# Minibinder edits against a doublecortin domain-containing protein

The target was a doublecortin domain-containing protein from Rozella allomycis.

Target sequence: MPPSDVFSRLTNTSTYTGTHKEKLNALKKAEKPISIILFRNGDKNDQGYKLMVKNFRTFDQVLRCATENVKLITGPVKKIYKSDLKTRIRSIDEFQDGECYLCCSGEAPNPGRLPTAMKVENQ

Starting binder sequence: SLPMRLLPRLMRRILRRIRRKGARSAEAIDNVTYDVIDEFERENAGRPSLMKRVREEAILRVRRIFFQ

The predicted pose of the binder on its target:
């Protein structure tokens, strides 16, 4: 009797995929320590807040840390953008070493008041 | 010695400017606040370490007054 619809196939797929991805993410963090610089939307003179990505397991932890340290007037940090002001970061794996990111609460990025210390790649 | 009175002066200027401009939205209050901070820092460029502390405290106080 062939078990063509057995639990082992579904279980193996889910367990393998989930465990494999978690293990790969841990190895990437251990092999390449990543630091980023977070900036306050609207503050031309913000010098940035350096954050070590390896200290965090989830993106929500990064948002909480950003809220405490970037200290937006408009509220908690809810959105983090790449320096192009169009690409929103939604997971820890999207951060790139040495890159600058802009923090917003509910408002959109303000291109007229970008921090001058925030470097834009491909200038 | 140190100009510990800078924070009240900065806060008074921010709040007065917000009222005079009729700034009511989060974005308007944000813009006015940073405009005033920029002016104030330029006027006090000789004390950058103190001004860094003063601006950070002013930011927190504006947030407390208008957003929590």
């Amino acid at each position: 009797m062939p078990p063509s619809d057995v639990f082992s196939r579904l279980t193996n797929t889910s367990t393998y995929t989930g465990t494999h991805k978690e293990k790969l993410n841990a190895l990437k963090k251990a092999e390449k320590p990543i630091s980023i610089i977070l900036f306050r939307n609207g503050d031309k003179n913000d010098q940035g807040y350096k954050l070590m990505v390896k200290n965090f397991r989830t993106f929500d932890q990064v948002l909480r840390c950003a809220t405490e340290n970037v200290k937006l007037i408009t509220g908690p940090v809810k959105k983090i953008y790449k320096s192009d002001l169009k690409t929103r970061i939604r997971s820890i794996d999207e951060f790139q070493d040495g890159e600058c990111y802009l923090c917003c609460s509910g408002e959109a990025p303000n291109p007229g008041r970008l921090p001058t210390a925030m470097k834009v790649e491909n200038q | 010695s140190l100009p510990m009175r800078l924070l009240p002066r900065l806060m008074r200027r921010i709040l007065r400017r917000i009222r005079r401009k009729g700034a009511r939205s989060a974005e308007a209050i944000d813009n006015v606040t940073y405009d005033v901070i920029d002016e104030f820092e330029r006027e006090n460029a000789g004390r950058p370490s103190l001004m860094k502390r003063v601006r950070e405290e002013a930011i927190l106080r504006v947030r407390r007054i208008f957003f929590q």

All structures and outcomes described here were predicted by computation, and none was measured experimentally.

## Arginine in place of Ile59

With arginine in place of Ile59, in the binder's third helix, the mutant ranked far better than the starting design. Isoleucine had rested against target Ile73. Arginine kept that contact, lay against target Arg40 and hydrogen-bonded to the backbone of target Lys71. Its longer reach apparently outweighed the like charge of Arg40 and the loss of binder Arg55's salt bridge to target Asp43. This mutant became the parent.

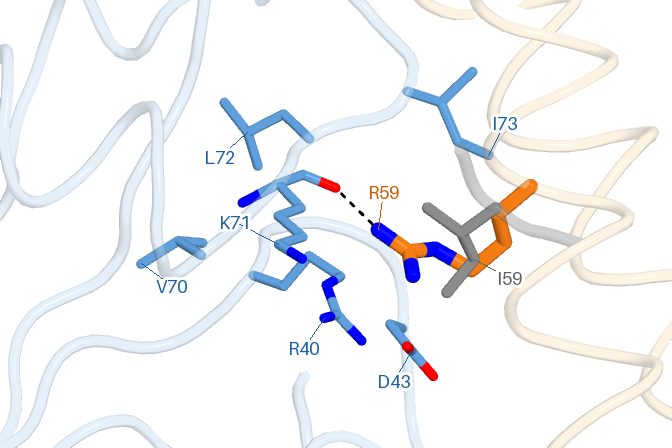
Arginine in place of Ile59 near target Arg40, Lys71 and Ile73, with the old side chain gray, the new one orange and target residues blue. Only one of the repeated predictions is pictured each time, with dashes for its possible hydrogen bonds; only those that persist from model to model count as bonds in the text.

## Tyrosine in place of Glu56

Tyrosine in place of Glu56, also in the third helix, was computed to be highly unfavorable. Glutamate had formed a salt bridge with target Arg40, despite lying near the acidic target Asp43. The mutant could not be placed reliably on the target, leaving it unclear whether lost charge or added bulk mattered.

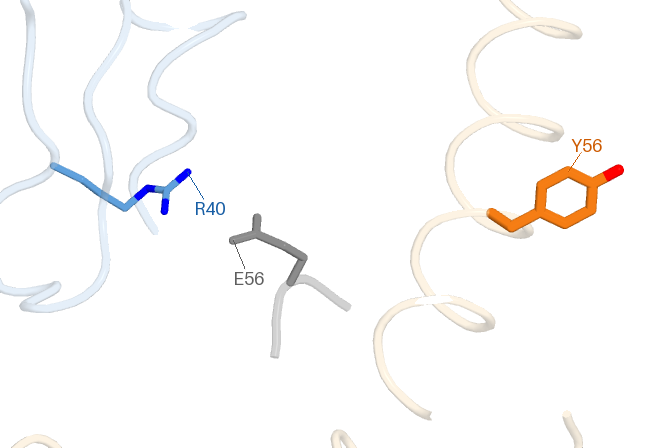
Tyrosine in place of Glu56, overlaid on the parent's pose beside target Arg40.

## Tryptophan in place of Asp38

The mutant carrying tryptophan in place of Asp38, in the second helix, ranked far worse than the parent. Aspartate had paired with the positive charge of target Arg113, which a large, neutral ring cannot balance. That may explain the result, although no dependable model of the complex emerged.

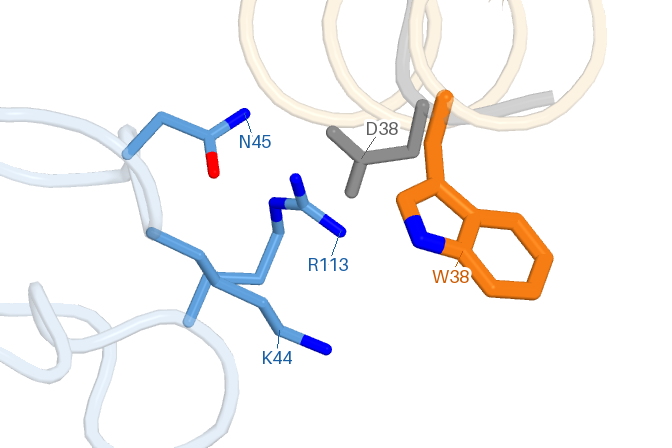
Tryptophan in place of Asp38, overlaid on the parent's pose near target Lys44, Asn45 and Arg113.

## Asparagine in place of Tyr34

Asparagine in place of Tyr34, in the second helix, ranked much worse. Tyrosine had nestled against target Gly42, Asp43, Ile73 and Arg113, while its backbone hydrogen-bonded to Arg113. The mutant's position on the target was uncertain, but a small polar amide probably could not cover the same surface.

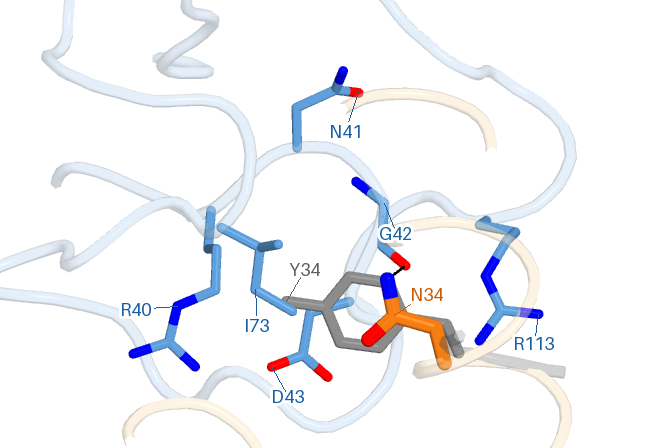
Asparagine in place of Tyr34, with target Gly42, Asp43, Ile73 and Arg113.

## Tyrosine in place of Val62

Putting tyrosine in place of Val62, in the third helix, was computed to be strongly unfavorable. The compact valine had made a hydrophobic contact with target Ile73. An aromatic ring may have crowded this spot, though the mutant yielded no trustworthy binding arrangement in which to check.

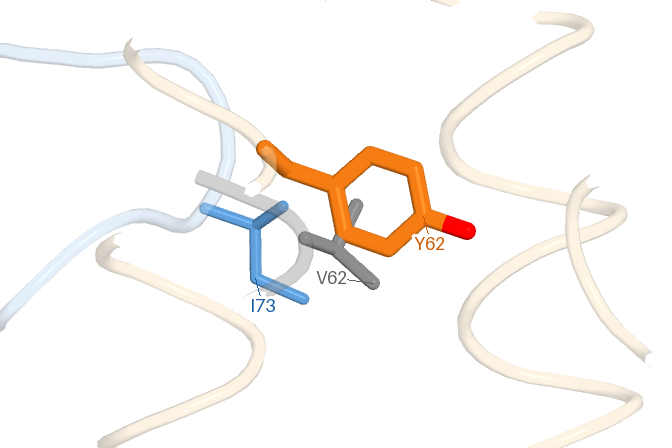
Tyrosine in place of Val62, beside target Ile73.

## Proline in place of Glu41

Proline in place of Glu41, in the second helix, left the ranking about level, and the parent was retained. Glutamate's hydrogen bond to target Asn45 disappeared, and proline made no lasting target contact. Elsewhere, binder Arg59 gained a salt bridge to target Asp43, while binder Phe67 lost touch with target Ile73 and Thr74. Such shifts may have offset one another.

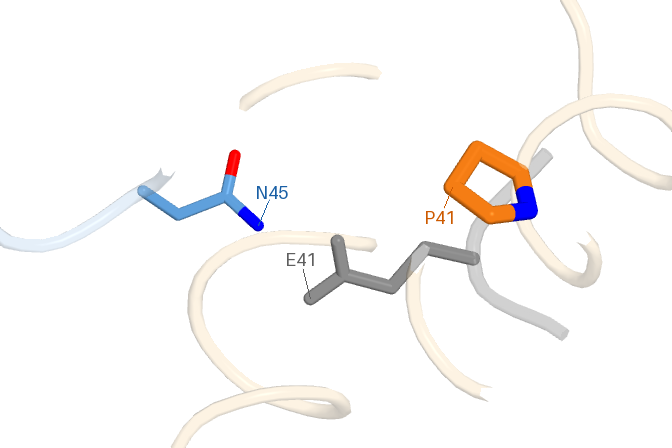
Proline in place of Glu41, near target Asn45.

## Asparagine in place of Asp30

With asparagine in place of Asp30, in the second helix, the mutant ranked far better. Aspartate had touched target Thr74 but sat near the like-charged target Glu107. Asparagine kept the Thr74 contact and hydrogen-bonded to the backbone of target Asn41. A neutral amide of the same size probably relieved repulsion while supplying a hydrogen-bond donor.

Binder Glu56 lost its salt bridge to target Arg40, and binder Arg59 its bond to target Lys71, so neither interaction seemed essential. This mutant, carrying Asn30 and Arg59, became the parent.

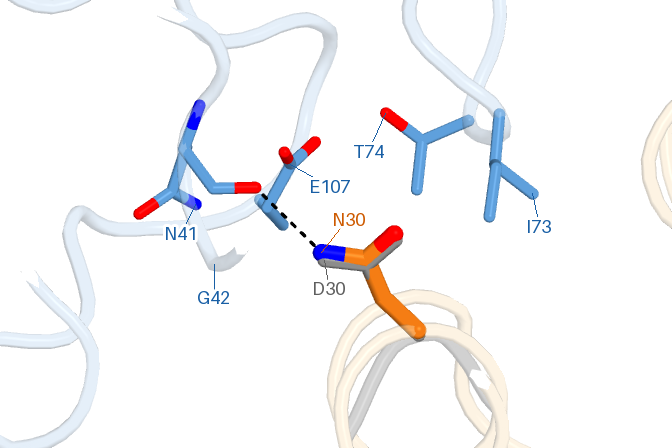
Asparagine in place of Asp30, with target Asn41, Thr74 and Glu107.

## Histidine in place of Tyr34

Histidine in place of Tyr34 was computed to be very unfavorable relative to the new parent. The smaller ring still met target Asp43 and Ile73 and hydrogen-bonded to Asp43, but lost tyrosine's contacts with target Gly42 and Arg113. Binder Asp38 also lost its salt bridge to Arg113, and binder Asn31 its hydrogen bond to target Asn110. Aromatic character alone appeared insufficient.

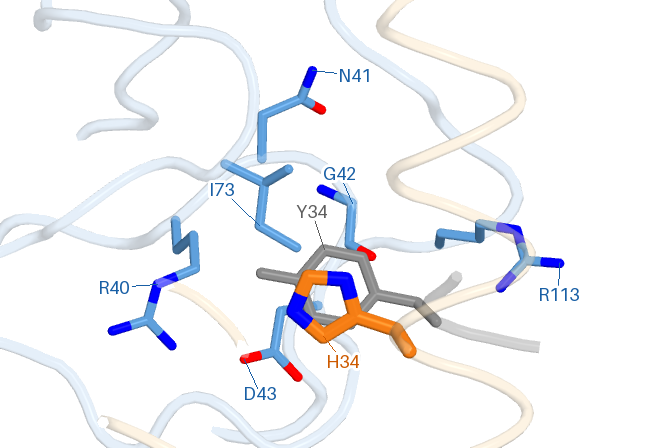
Histidine in place of Tyr34, with target Gly42, Asp43, Ile73 and Arg113.

## Valine in place of Glu41

The mutant with valine in place of Glu41 ranked about the same as the parent and was not kept. Valine gave up the hydrogen bond to target Asn45 and found no steady partner. As with proline, that bond seemed dispensable.

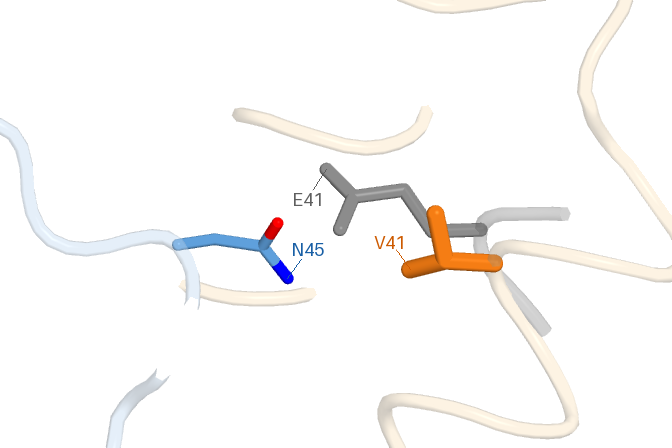
Valine in place of Glu41, near target Asn45.

## Arginine in place of Glu57

Arginine in place of Glu57, in the third helix, was computed to be roughly neutral, so the parent stood. Neither side chain consistently touched the target, which probably explains why reversing the charge mattered little. Binder Arg59 regained its hydrogen bond to the target Lys71 backbone without evident benefit.

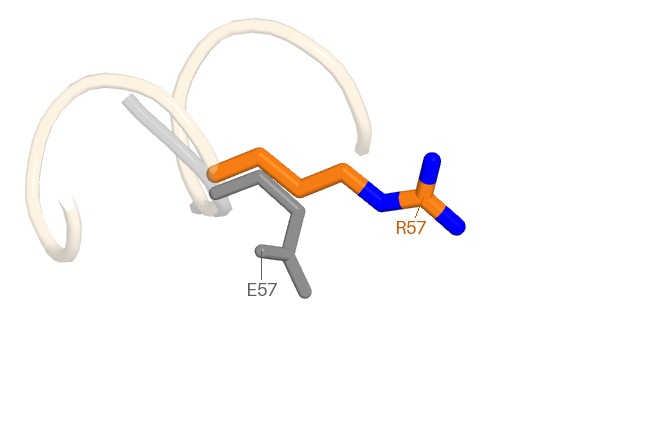
Arginine in place of Glu57, with no target residue close enough to be drawn.

## Valine in place of Tyr34

Valine in place of Tyr34 ranked far below the parent. It only grazed target Gly42, Asp43 and Arg113 and no longer reached target Ile73. As with histidine, the binder's Asp38 lost its salt bridge and its Asn31 the bond to target Asn110. Together, the replacements suggested that tyrosine's large ring both filled this site and steadied neighboring contacts.

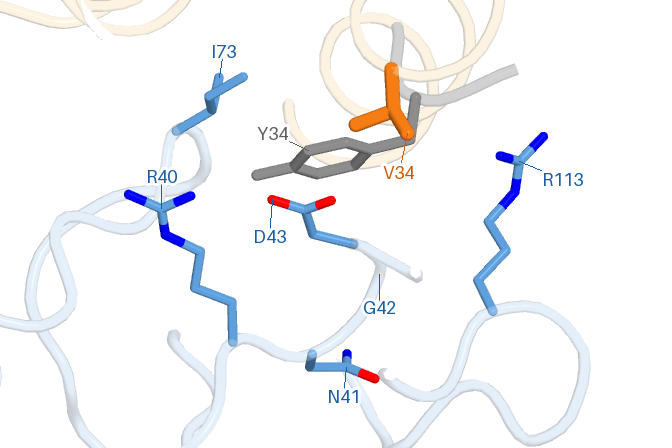
Valine in place of Tyr34, with target Gly42, Asp43, Ile73 and Arg113.

## Glutamine in place of Arg59

For glutamine in place of Arg59, the computed outcome was highly unfavorable. Like the original isoleucine, glutamine touched target Ile73 but did not lie against target Arg40 as arginine had. The backbone of binder Tyr34 also lost its bond to target Arg113, although Tyr34 gained one to Arg40. Arginine's length and flat guanidinium group may have been what allowed it to span Arg40 and Ile73.

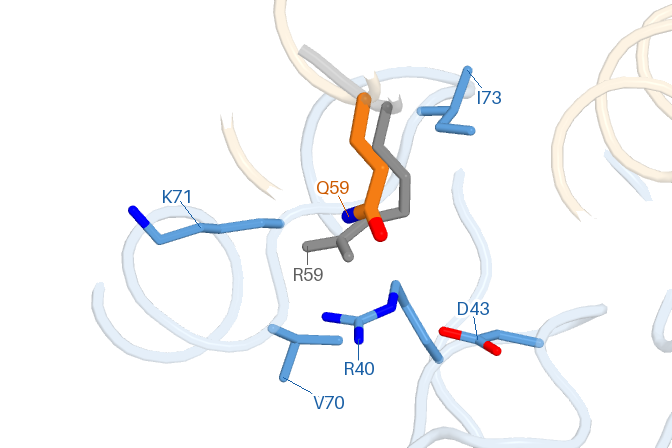
Glutamine in place of Arg59, with target Arg40, Lys71 and Ile73.

## Glutamine in place of Asn30

A mutant with glutamine in place of Asn30 ranked much worse. Its direct contacts did not explain this, since both amides touched target Thr74 and hydrogen-bonded to the target Asn41 backbone. The extra methylene may have nudged the helix, as the backbone bond from binder Tyr34 to target Arg113 was lost.

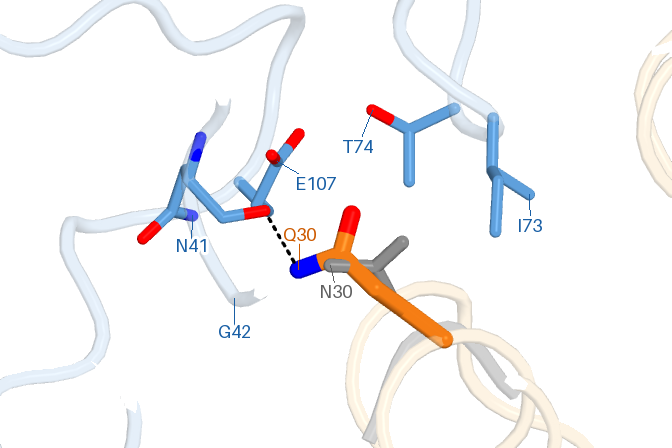
Glutamine in place of Asn30, with target Asn41, Thr74 and Glu107.

## Tyrosine in place of Glu41

Tyrosine in place of Glu41 was computed to be unfavorable. It lost the hydrogen bond to target Asn45 and made no persistent target contact. Proline and valine had shed the same bond without penalty, so the contacts left this decline unexplained.

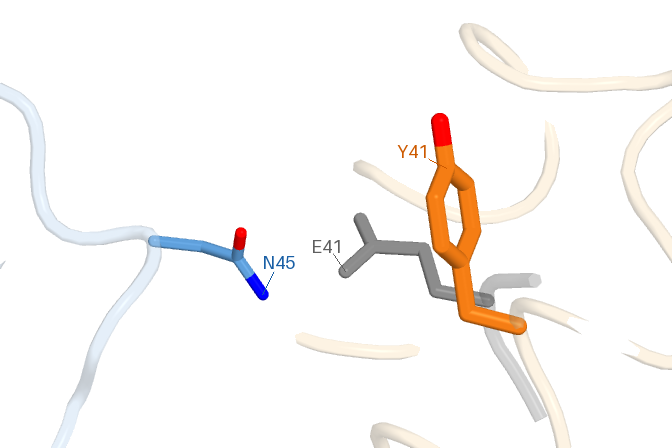
Tyrosine in place of Glu41, near target Asn45.

## Proline in place of Ala26

With proline in place of Ala26, early in the second helix, the ranking was essentially unchanged, and the edit was not adopted. Alanine had leaned on target Thr74, whereas proline only brushed target Thr74 and Glu107. Helices often tolerate proline near their start, and this contact was probably minor.

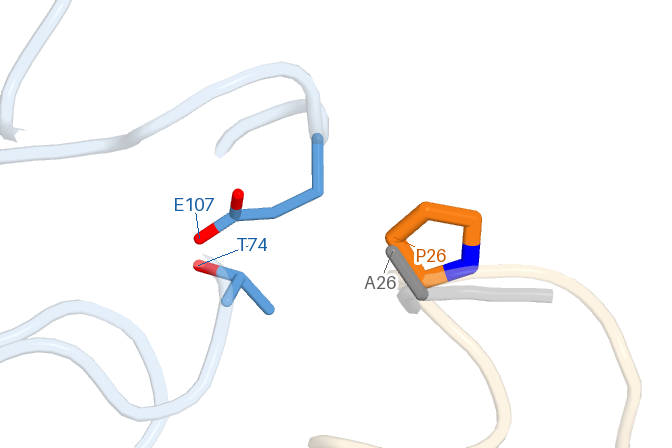
Proline in place of Ala26, near target Thr74 and Glu107.

## Arginine in place of Glu41

Arginine in place of Glu41 ranked on a par with the parent and was not carried forward. Like glutamate, it hydrogen-bonded to target Asn45, and it also rested against that residue. An uncharged amide can partner either side chain, consistent with the indifference to charge here.

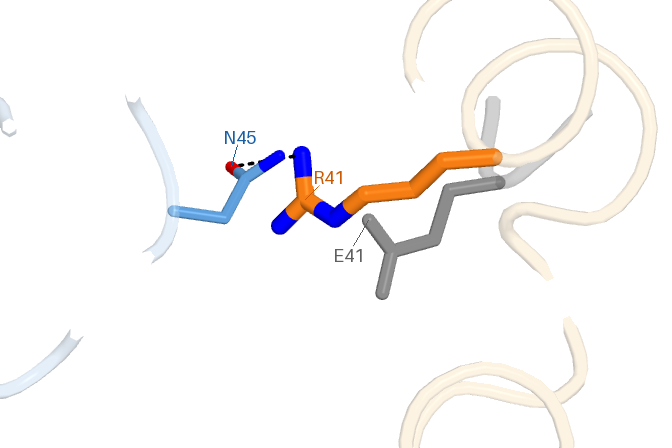
Arginine in place of Glu41, near target Asn45.

## The final design and what the target favors

The best design carried asparagine in place of Asp30 and arginine in place of Ile59. It ranked far better than the starting design, and its interface was predicted with confidence.

Final binder sequence: SLPMRLLPRLMRRILRRIRRKGARSAEAINNVTYDVIDEFERENAGRPSLMKRVREEARLRVRRIFFQ

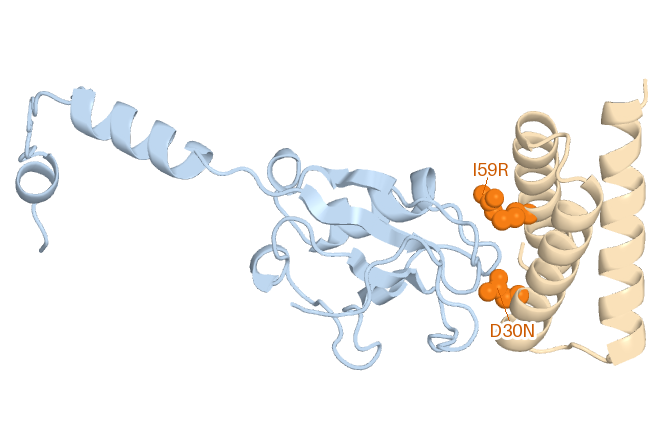
The final complex, with the target pale blue, the binder pale orange and the side chains that differ from the start as orange spheres.

The predictions favored a binder whose second and third helices gathered around target Ile73, with the second also engaging target Arg113. They called for tyrosine's broad ring at binder position 34, a short neutral amide at 30 beside the target Asn41 backbone, and arginine at 59 across target Arg40 and Ile73. They also supported keeping a compact hydrophobic residue at 62 and acidic residues at 38 and 56, although each was tested against only one bulky aromatic. Binder Asn31, Thr33, Asp35, Arg63 and Phe67 also contacted the target but were never edited.

The predictions disfavored smaller side chains at binder position 34, negative charge or extra length at 30, and the shorter isoleucine or glutamine at 59. Introducing large aromatics at 38, 56 or 62, and less severely at 41, was also computed to be unfavorable. The other edits at 41, and those at 26 and 57, made little predicted difference.